# Editing a nanobody against holo-ACP synthase

The target is holo-[acyl-carrier-protein] synthase from Actinomycetota.

Target sequence: MIRGIGVDAVDIERFRTSLGRTPSMRGRLFTEQELADVAEQVDQVRSLAARFAAREAVMKAMGLGLGAFGFHEVWVSRSTSGAPLLHVTGRAAELAVDRGITSWHLSLTHTDLVAIAYVVAE

Starting nanobody, numbered sequentially along the chain: QVQLQESGGGLVQAGGSLRLSCTASGRTFSDFDMGWFRQAPGKEREFVATVSWDGDNTDYADSVKGRFTISRDNAKNTVYLQMNSLKPEDTAVYYCAAAVIPPGWKVSEVDYWGQGTQVTVSS

Co-folded model of the target and the binder:
Amino acid sequence: MIRGIGVDAVDIERFRTSLGRTPSMRGRLFTEQELADVAEQVDQVRSLAARFAAREAVMKAMGLGLGAFGFHEVWVSRSTSGAPLLHVTGRAAELAVDRGITSWHLSLTHTDLVAIAYVVAE
Amino acid sequence: QVQLQESGGGLVQAGGSLRLSCTASGRTFSDFDMGWFRQAPGKEREFVATVSWDGDNTDYADSVKGRFTISRDNAKNTVYLQMNSLKPEDTAVYYCAAAVIPPGWKVSEVDYWGQGTQVTVSS
Repeated sequence: MIRGIGVDAVDIERFRTSLGRTPSMRGRLFTEQELADVAEQVDQVRSLAARFAAREAVMKAMGLGLGAFGFHEVWVSRSTSGAPLLHVTGRAAELAVDRGITSWHLSLTHTDLVAIAYVVAE
Repeated sequence: QVQLQESGGGLVQAGGSLRLSCTASGRTFSDFDMGWFRQAPGKEREFVATVSWDGDNTDYADSVKGRFTISRDNAKNTVYLQMNSLKPEDTAVYYCAAAVIPPGWKVSEVDYWGQGTQVTVSS
């Protein structure tokens, strides 16, 4: 039974501007594993923007907004096939349990302009 | 998920000082960059000052540089605007603002707004 759906889009160049202005933003928004997972990419910003969009999509799937849980409580890893996997922990996990959510599904994509995350909560 | 409440506004004579406070509800205040905007009657809301989530970076509109100082106290979930050498043109409703990724601090980039506090500077 689908409990929620969330989608979010992040403007890549606006996100790049924010990261460049405040370098500490990387550690604020992303886990060390997420930063490591993108470290070898020529342009990491697209992948990081998609991972930020995933956090907002999780919030939307639960009917919540920025500030509902900490940024490190939701993160994205890569499976062996390269597919993105969503991890929900801490307060975010408690909120999910309260909503009857037992599993999460994630898809990420981007163009040159926008990064998009799509989340289904079951 | 964040509620912002301003205080400290009022009537002051030109050359005087006021200190505005903005207290945030919610568990994640330190995740947000904080800022102050103002809106004079008949004008658009304009950027005044910002302080980064960790307190280390500040920026100001040219019209207030040297007169206004923004600061934050993450332990108290509070951001402050110290306003010195006030002028009649500083008269406006002042709004507290919170944003996670505000590349230029445009109004559209603000995630949460306070309700506003009136500052009136008489000549």

All structures and binding outcomes here are computed predictions rather than measurements.

## The CDR1 and CDR3 contacts

The first variant, Asp33Tyr + Pro103Glu + Tyr112Glu, brings a large predicted loss in binding against the starting design, our initial baseline. In that design, Asp33 forms a salt bridge with the target's Arg28, Pro103 rests against its Arg14 and Thr17, and Tyr112 packs on its Leu66 and hydrogen-bonds to that residue's backbone. The variant has no reliable pose, and with three contact points changed together, none can be singled out.

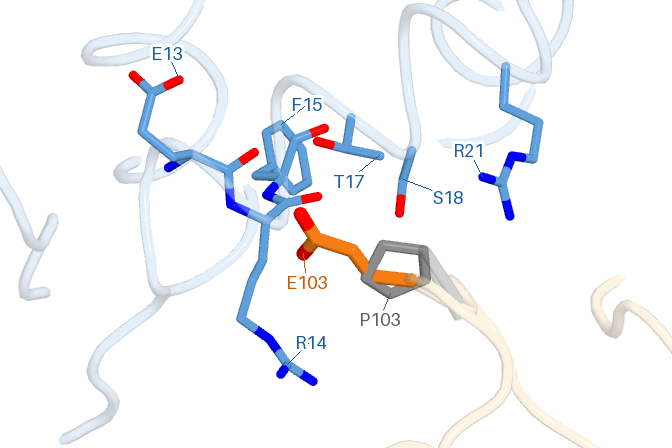
Pro103Glu laid onto the baseline pose near target Arg14, Thr17 and Arg21, with the old side chain gray, the new one orange and target residues blue. These views use one predicted model apiece and draw its polar contacts as dashes; the text follows the consensus of the predictions, so the two can differ.

Next, Asp33Trp alone versus the baseline: the variant is predicted to bind far more weakly. A small acid paired with the target's Arg28 becomes a large, rigid ring, and no convincing complex emerges. The lost salt bridge may matter, but so may the added bulk.

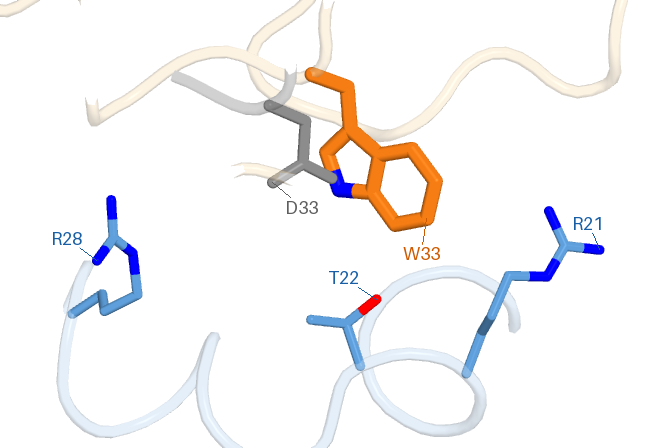
Asp33Trp beside target Arg21, Thr22 and Arg28.

Against the target, Gly104Arg + Tyr112Pro performs far worse than the baseline in the prediction. Gly104 only grazes the target's Arg21, so an arginine here could bring like charges together. Proline at 112 removes the ring and hydroxyl available to the target's Leu66 and constrains the backbone. Either edit could explain why the placement becomes uncertain.

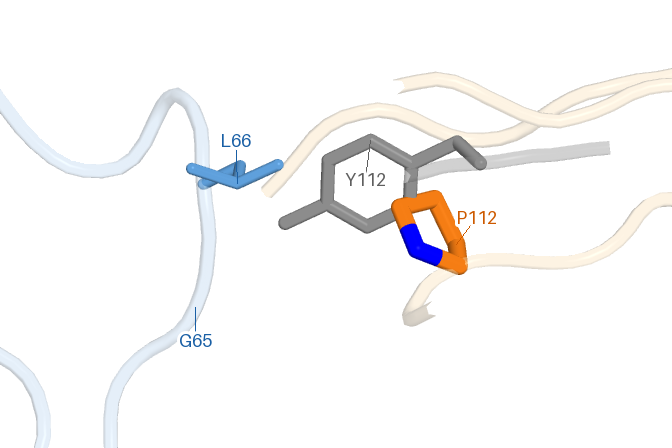
Tyr112Pro next to target Gly65 and Leu66.

## CDR3 and the target's helices

After Asp31Phe + Asp56Glu + Ile101Leu, the binder is expected to hold on more loosely than the baseline does. Asp31 normally lies against the target's Phe71 and makes a backbone hydrogen bond with its Arg28, while the binder's Asp56 has no lasting contact. Ile101 sits in a largely hydrophobic pocket formed by target Phe15, Ser18, Met25 and Phe52. Leucine is a conservative replacement, but without a trustworthy pose its effect cannot be separated from the others.

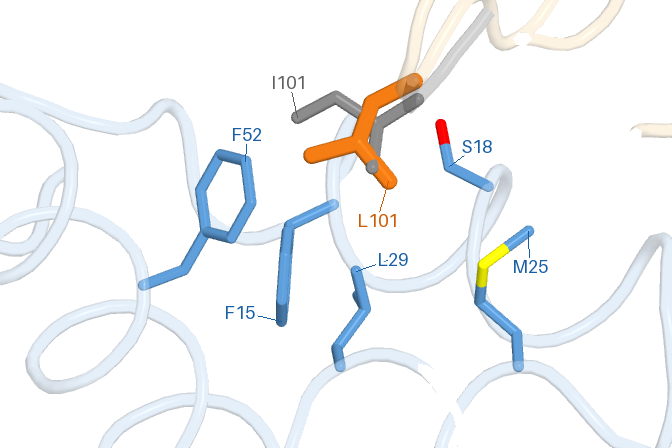
Ile101Leu among target Phe15, Ser18, Met25 and Phe52.

Think of Ile101Arg as a major downgrade to predicted binding. This single edit takes isoleucine out of that pocket and leaves the binder without a well-defined position. Arginine's broad, flat guanidinium group may be hard to accommodate between the target's Phe15, Met25 and Phe52.

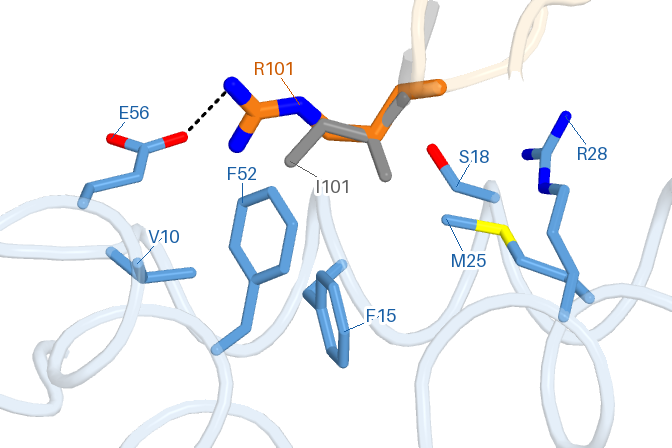
Ile101Arg with target Val10, Phe15, Met25, Phe52 and Glu56.

The binder bearing Pro103Ser is predicted to engage the target more tightly, and it becomes the baseline. Serine keeps proline's packing on target Arg14 and Thr17 and its backbone hydrogen bond to Arg21, then adds packing and a backbone hydrogen bond to target Ser18. Unlike proline, serine has a backbone NH and is free of a ring, which may let the loop settle against this helix.

Elsewhere, the binder's Asp59 gains a salt bridge with target Arg21. The binder's Arg27 loses its bridge to target Glu73 and sits close to the like-charged target Arg91, but the balance is still favorable.

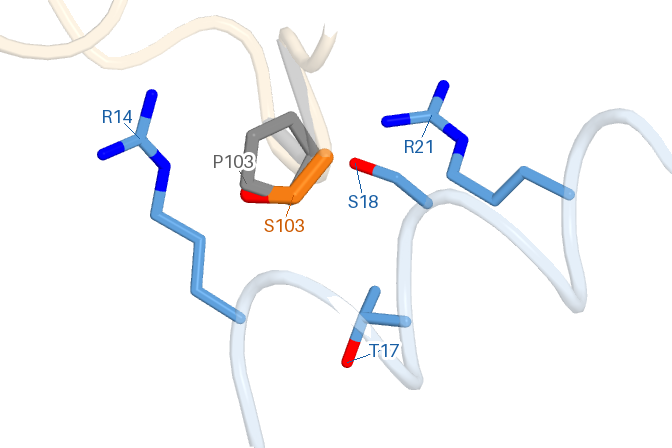
Pro103Ser against target Arg14, Thr17, Ser18 and Arg21.

## Around the target's arginines

Ser30Asp makes essentially no difference to predicted binding, so the baseline stays. Ser30 has no steady partner, whereas aspartate picks up a backbone hydrogen bond with the target's Arg28. An extra contact does not always pay, perhaps because water serves an exposed polar group equally well.

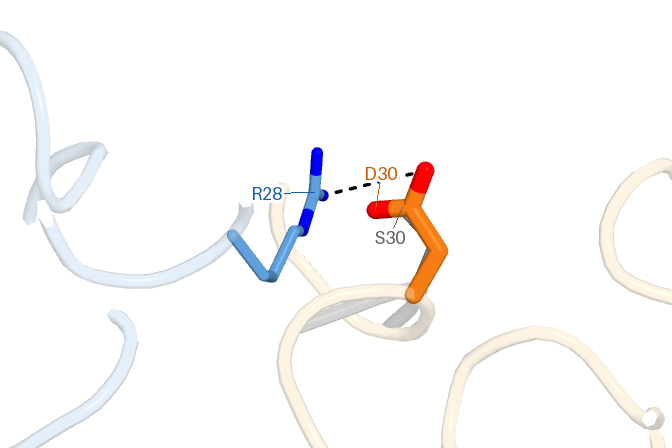
Ser30Asp near target Arg28.

Set Asp31Ile + Asp59Glu + Ile101Asp against the baseline, and the variant's computed binding is far weaker. It removes an acid near target Arg28, lengthens the one paired with target Arg21, and puts a short, charged side chain where isoleucine packs on target Phe15 and Met25. Burying a carboxylate is costly, which makes Ile101Asp a plausible culprit, though no dependable pose is available to check.

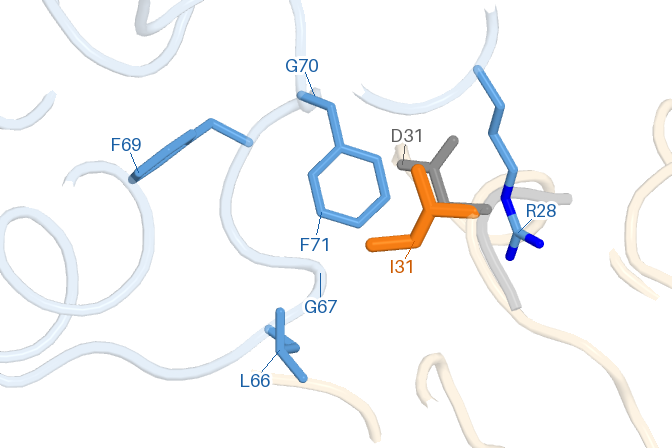
Asp31Ile with target Arg28, Leu66, Gly67 and Phe71.

## The glycine-rich loop and the pocket

Thr28Phe + Gly104Glu outperforms the baseline in predicted binding, and both edits carry forward. Thr28 touches only the target's Gly67, packing on it and hydrogen-bonding to its backbone. Phenylalanine gives up that bond but spreads across target Gly67, Ala68, Phe69 and Gly70. Glycine and alanine leave the backbone accessible, offering a good surface for a flat ring.

Glu104 finds no steady partner, and the binder's Ser103 stops packing on target Ser18. The contacts therefore point to Phe28, although this pair of edits does not isolate it.

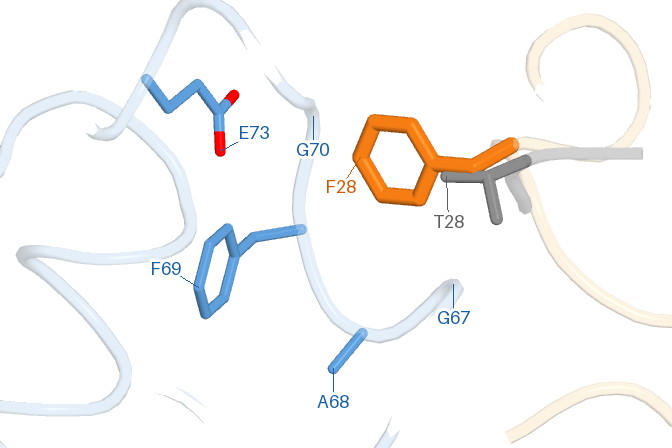
Thr28Phe over target Gly67, Ala68, Phe69 and Gly70.

With Asp33Met + Trp53Tyr + Ile101Lys, the modelled grip is tighter than the baseline's, and all three edits are kept. Met33 trades the salt bridge with target Arg28 for packing on target Thr22. That bridge is thus dispensable in this setting, suggesting that bulk contributed to the earlier tryptophan result. Tyr53 loses tryptophan's hydrogen bond to target Ser24, but still packs on target Ser24 and Arg28 and adds Met25.

Lys101 keeps the pocket contacts with target Phe15, Met25 and Phe52, reaches Val10, and shifts its backbone hydrogen bond from Arg14 to Ser18. Lysine is slimmer and more flexible at its tip than arginine, so its hydrocarbon stretch may fit where arginine struggles.

The neighbors rearrange too. The binder's Asp31 now forms a salt bridge with target Arg28, and its Ser30 makes a backbone hydrogen bond there in place of those from Asp31 and Val100. Its Phe28 reaches target Arg91, while its Asp54 loses a hydrogen bond to target Ser24. The gain belongs to the three edits together.

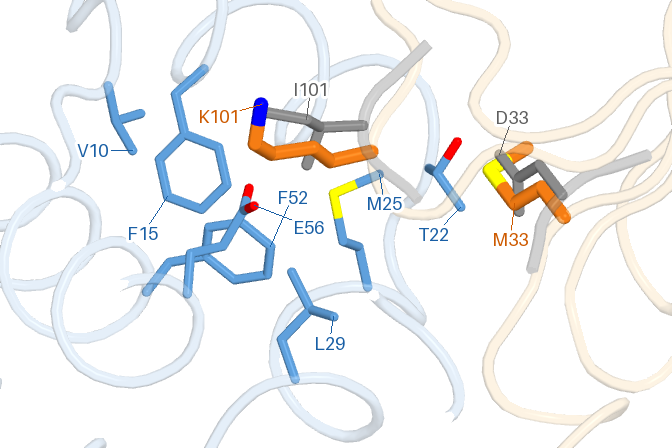
Ile101Lys and Asp33Met with target Val10, Phe15, Thr22, Met25 and Phe52.

Consider Phe28Thr + Tyr53Trp + Lys101Leu a steep downgrade in expected binding. Thr28 retreats to target Gly67, giving up phenylalanine's contacts with Ala68, Phe69, Gly70 and Arg91. Trp53 packs only on target Arg28, and Leu101 occupies the pocket without reaching target Val10.

The binder also loses Asp54's salt bridge with target Arg28 and Ser103's contacts with target Ser18. A salt bridge gained between its Glu109 and target Arg14 evidently does not compensate.

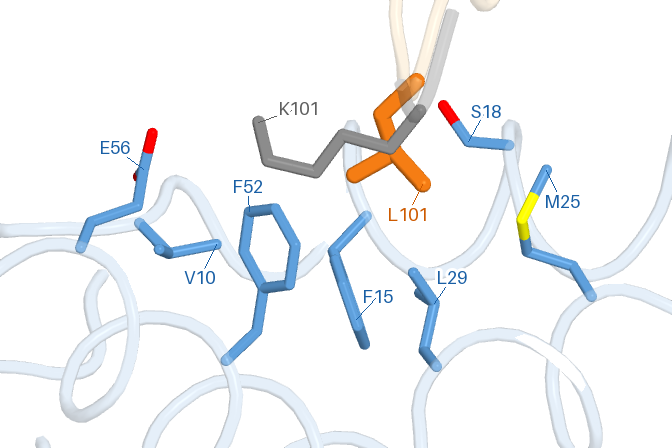
Lys101Leu among target Val10, Phe15, Met25 and Phe52.

Carrying Phe28Thr alone, the binder is predicted to engage far less tightly than the baseline. The ring's contacts along the target loop are removed, and no clear binding mode remains. This isolates Phe28 as important to the current design. Earlier designs manage with threonine, so the rearranged interface seems to have become more dependent on the ring.

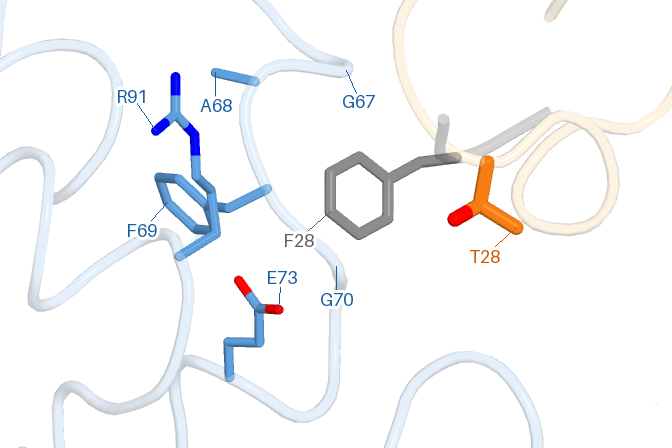
Phe28Thr beside target Gly67, Ala68, Phe69, Gly70 and Arg91.

For Phe28Val + Asp54Gly + Tyr112Gln, the predicted consequence is a loss in binding. Valine is hydrophobic but reaches only target Gly67, suggesting that position 28 needs breadth as well. Gly54 merely brushes target Arg28, and the salt bridges to it from both Asp54 and Asp31 disappear. Gln112 has no stable contact where tyrosine held target Leu66. Any of these losses could contribute.

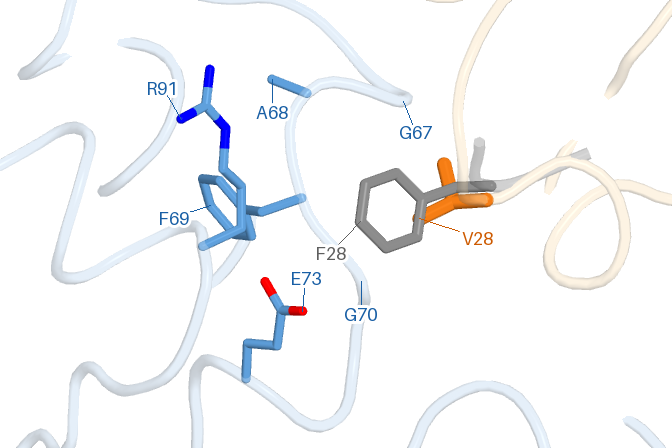
Phe28Val with target Gly67, Ala68, Phe69, Gly70 and Arg91.

## CDR1 and its CDR2 neighbors

Phe32Pro + Ser52Arg, compared with the baseline, is computed to bind much more weakly. Phe32 packs on target Leu66 and Gly67, and proline both removes that ring and restricts CDR1. Ser52 lightly touches target Thr22 and Ser24, where arginine might crowd the surface or be repelled by target Arg21. The variant's pose is too uncertain to choose among these explanations.

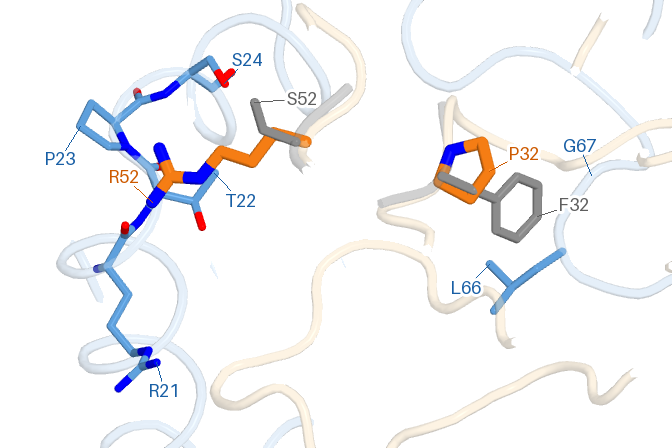
Ser52Arg and Phe32Pro laid onto the baseline pose, with target Arg21, Thr22, Ser24, Leu66 and Gly67.

Ser30Lys performs on par with the baseline in the prediction and is not adopted. Serine's hydrogen bonds with target Arg28 give way to a glancing contact. Since an acid and a base each make little difference here, position 30 appears tolerant.

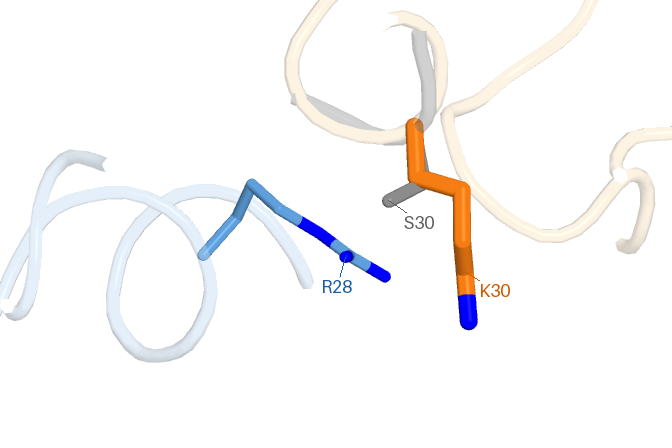
Ser30Lys alongside target Arg28.

## What the target wants

The best design overall carries Thr28Phe + Asp33Met + Trp53Tyr + Ile101Lys + Pro103Ser + Gly104Glu. It is predicted to bind far better than the starting nanobody, with a confidently modelled interface.

Final sequence: QVQLQESGGGLVQAGGSLRLSCTASGRFFSDFMMGWFRQAPGKEREFVATVSYDGDNTDYADSVKGRFTISRDNAKNTVYLQMNSLKPEDTAVYYCAAAVKPSEWKVSEVDYWGQGTQVTVSS

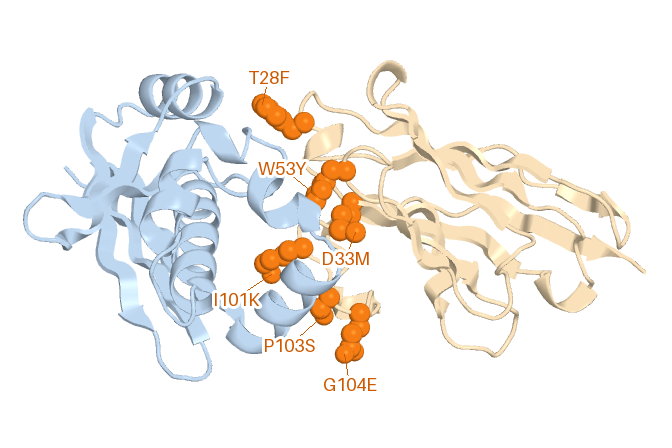
The final complex, with the target pale blue, the binder pale orange and side chains that differ from the start as orange spheres.

The predictions favor aromatic cover for the target's loop. Binder Phe28 lies across target Ala68 to Gly70 and has the support of a single-edit comparison. Binder Phe32 and Tyr112 pack on target Leu66, though they are only ever changed alongside other residues.

In CDR3, the predictions favor a side chain with a substantial hydrocarbon portion at 101, against target Phe15, Met25 and Phe52. Isoleucine is accommodated, and lysine appears in the best combination. The unedited Val100 packs beside it on target Phe52, Leu66 and Phe71. At 103, serine is preferred to proline along the helix bearing target Ser18.

The target's arginines are met by acids, with binder Asp31 and Asp54 at Arg28 and binder Asp59 at Arg21. Flexible Met33 and aromatic Tyr53 cover the target's Thr22 to Met25 stretch, while position 30 accepts either charge.

The clearest things to avoid in these models are threonine at 28 in the final design, tryptophan at 33 and arginine at 101. Aspartate at 101, proline at 32, arginine at 52 or 104, and replacements for Tyr112 appear only in weaker combinations, so they call for caution without being individually ruled out.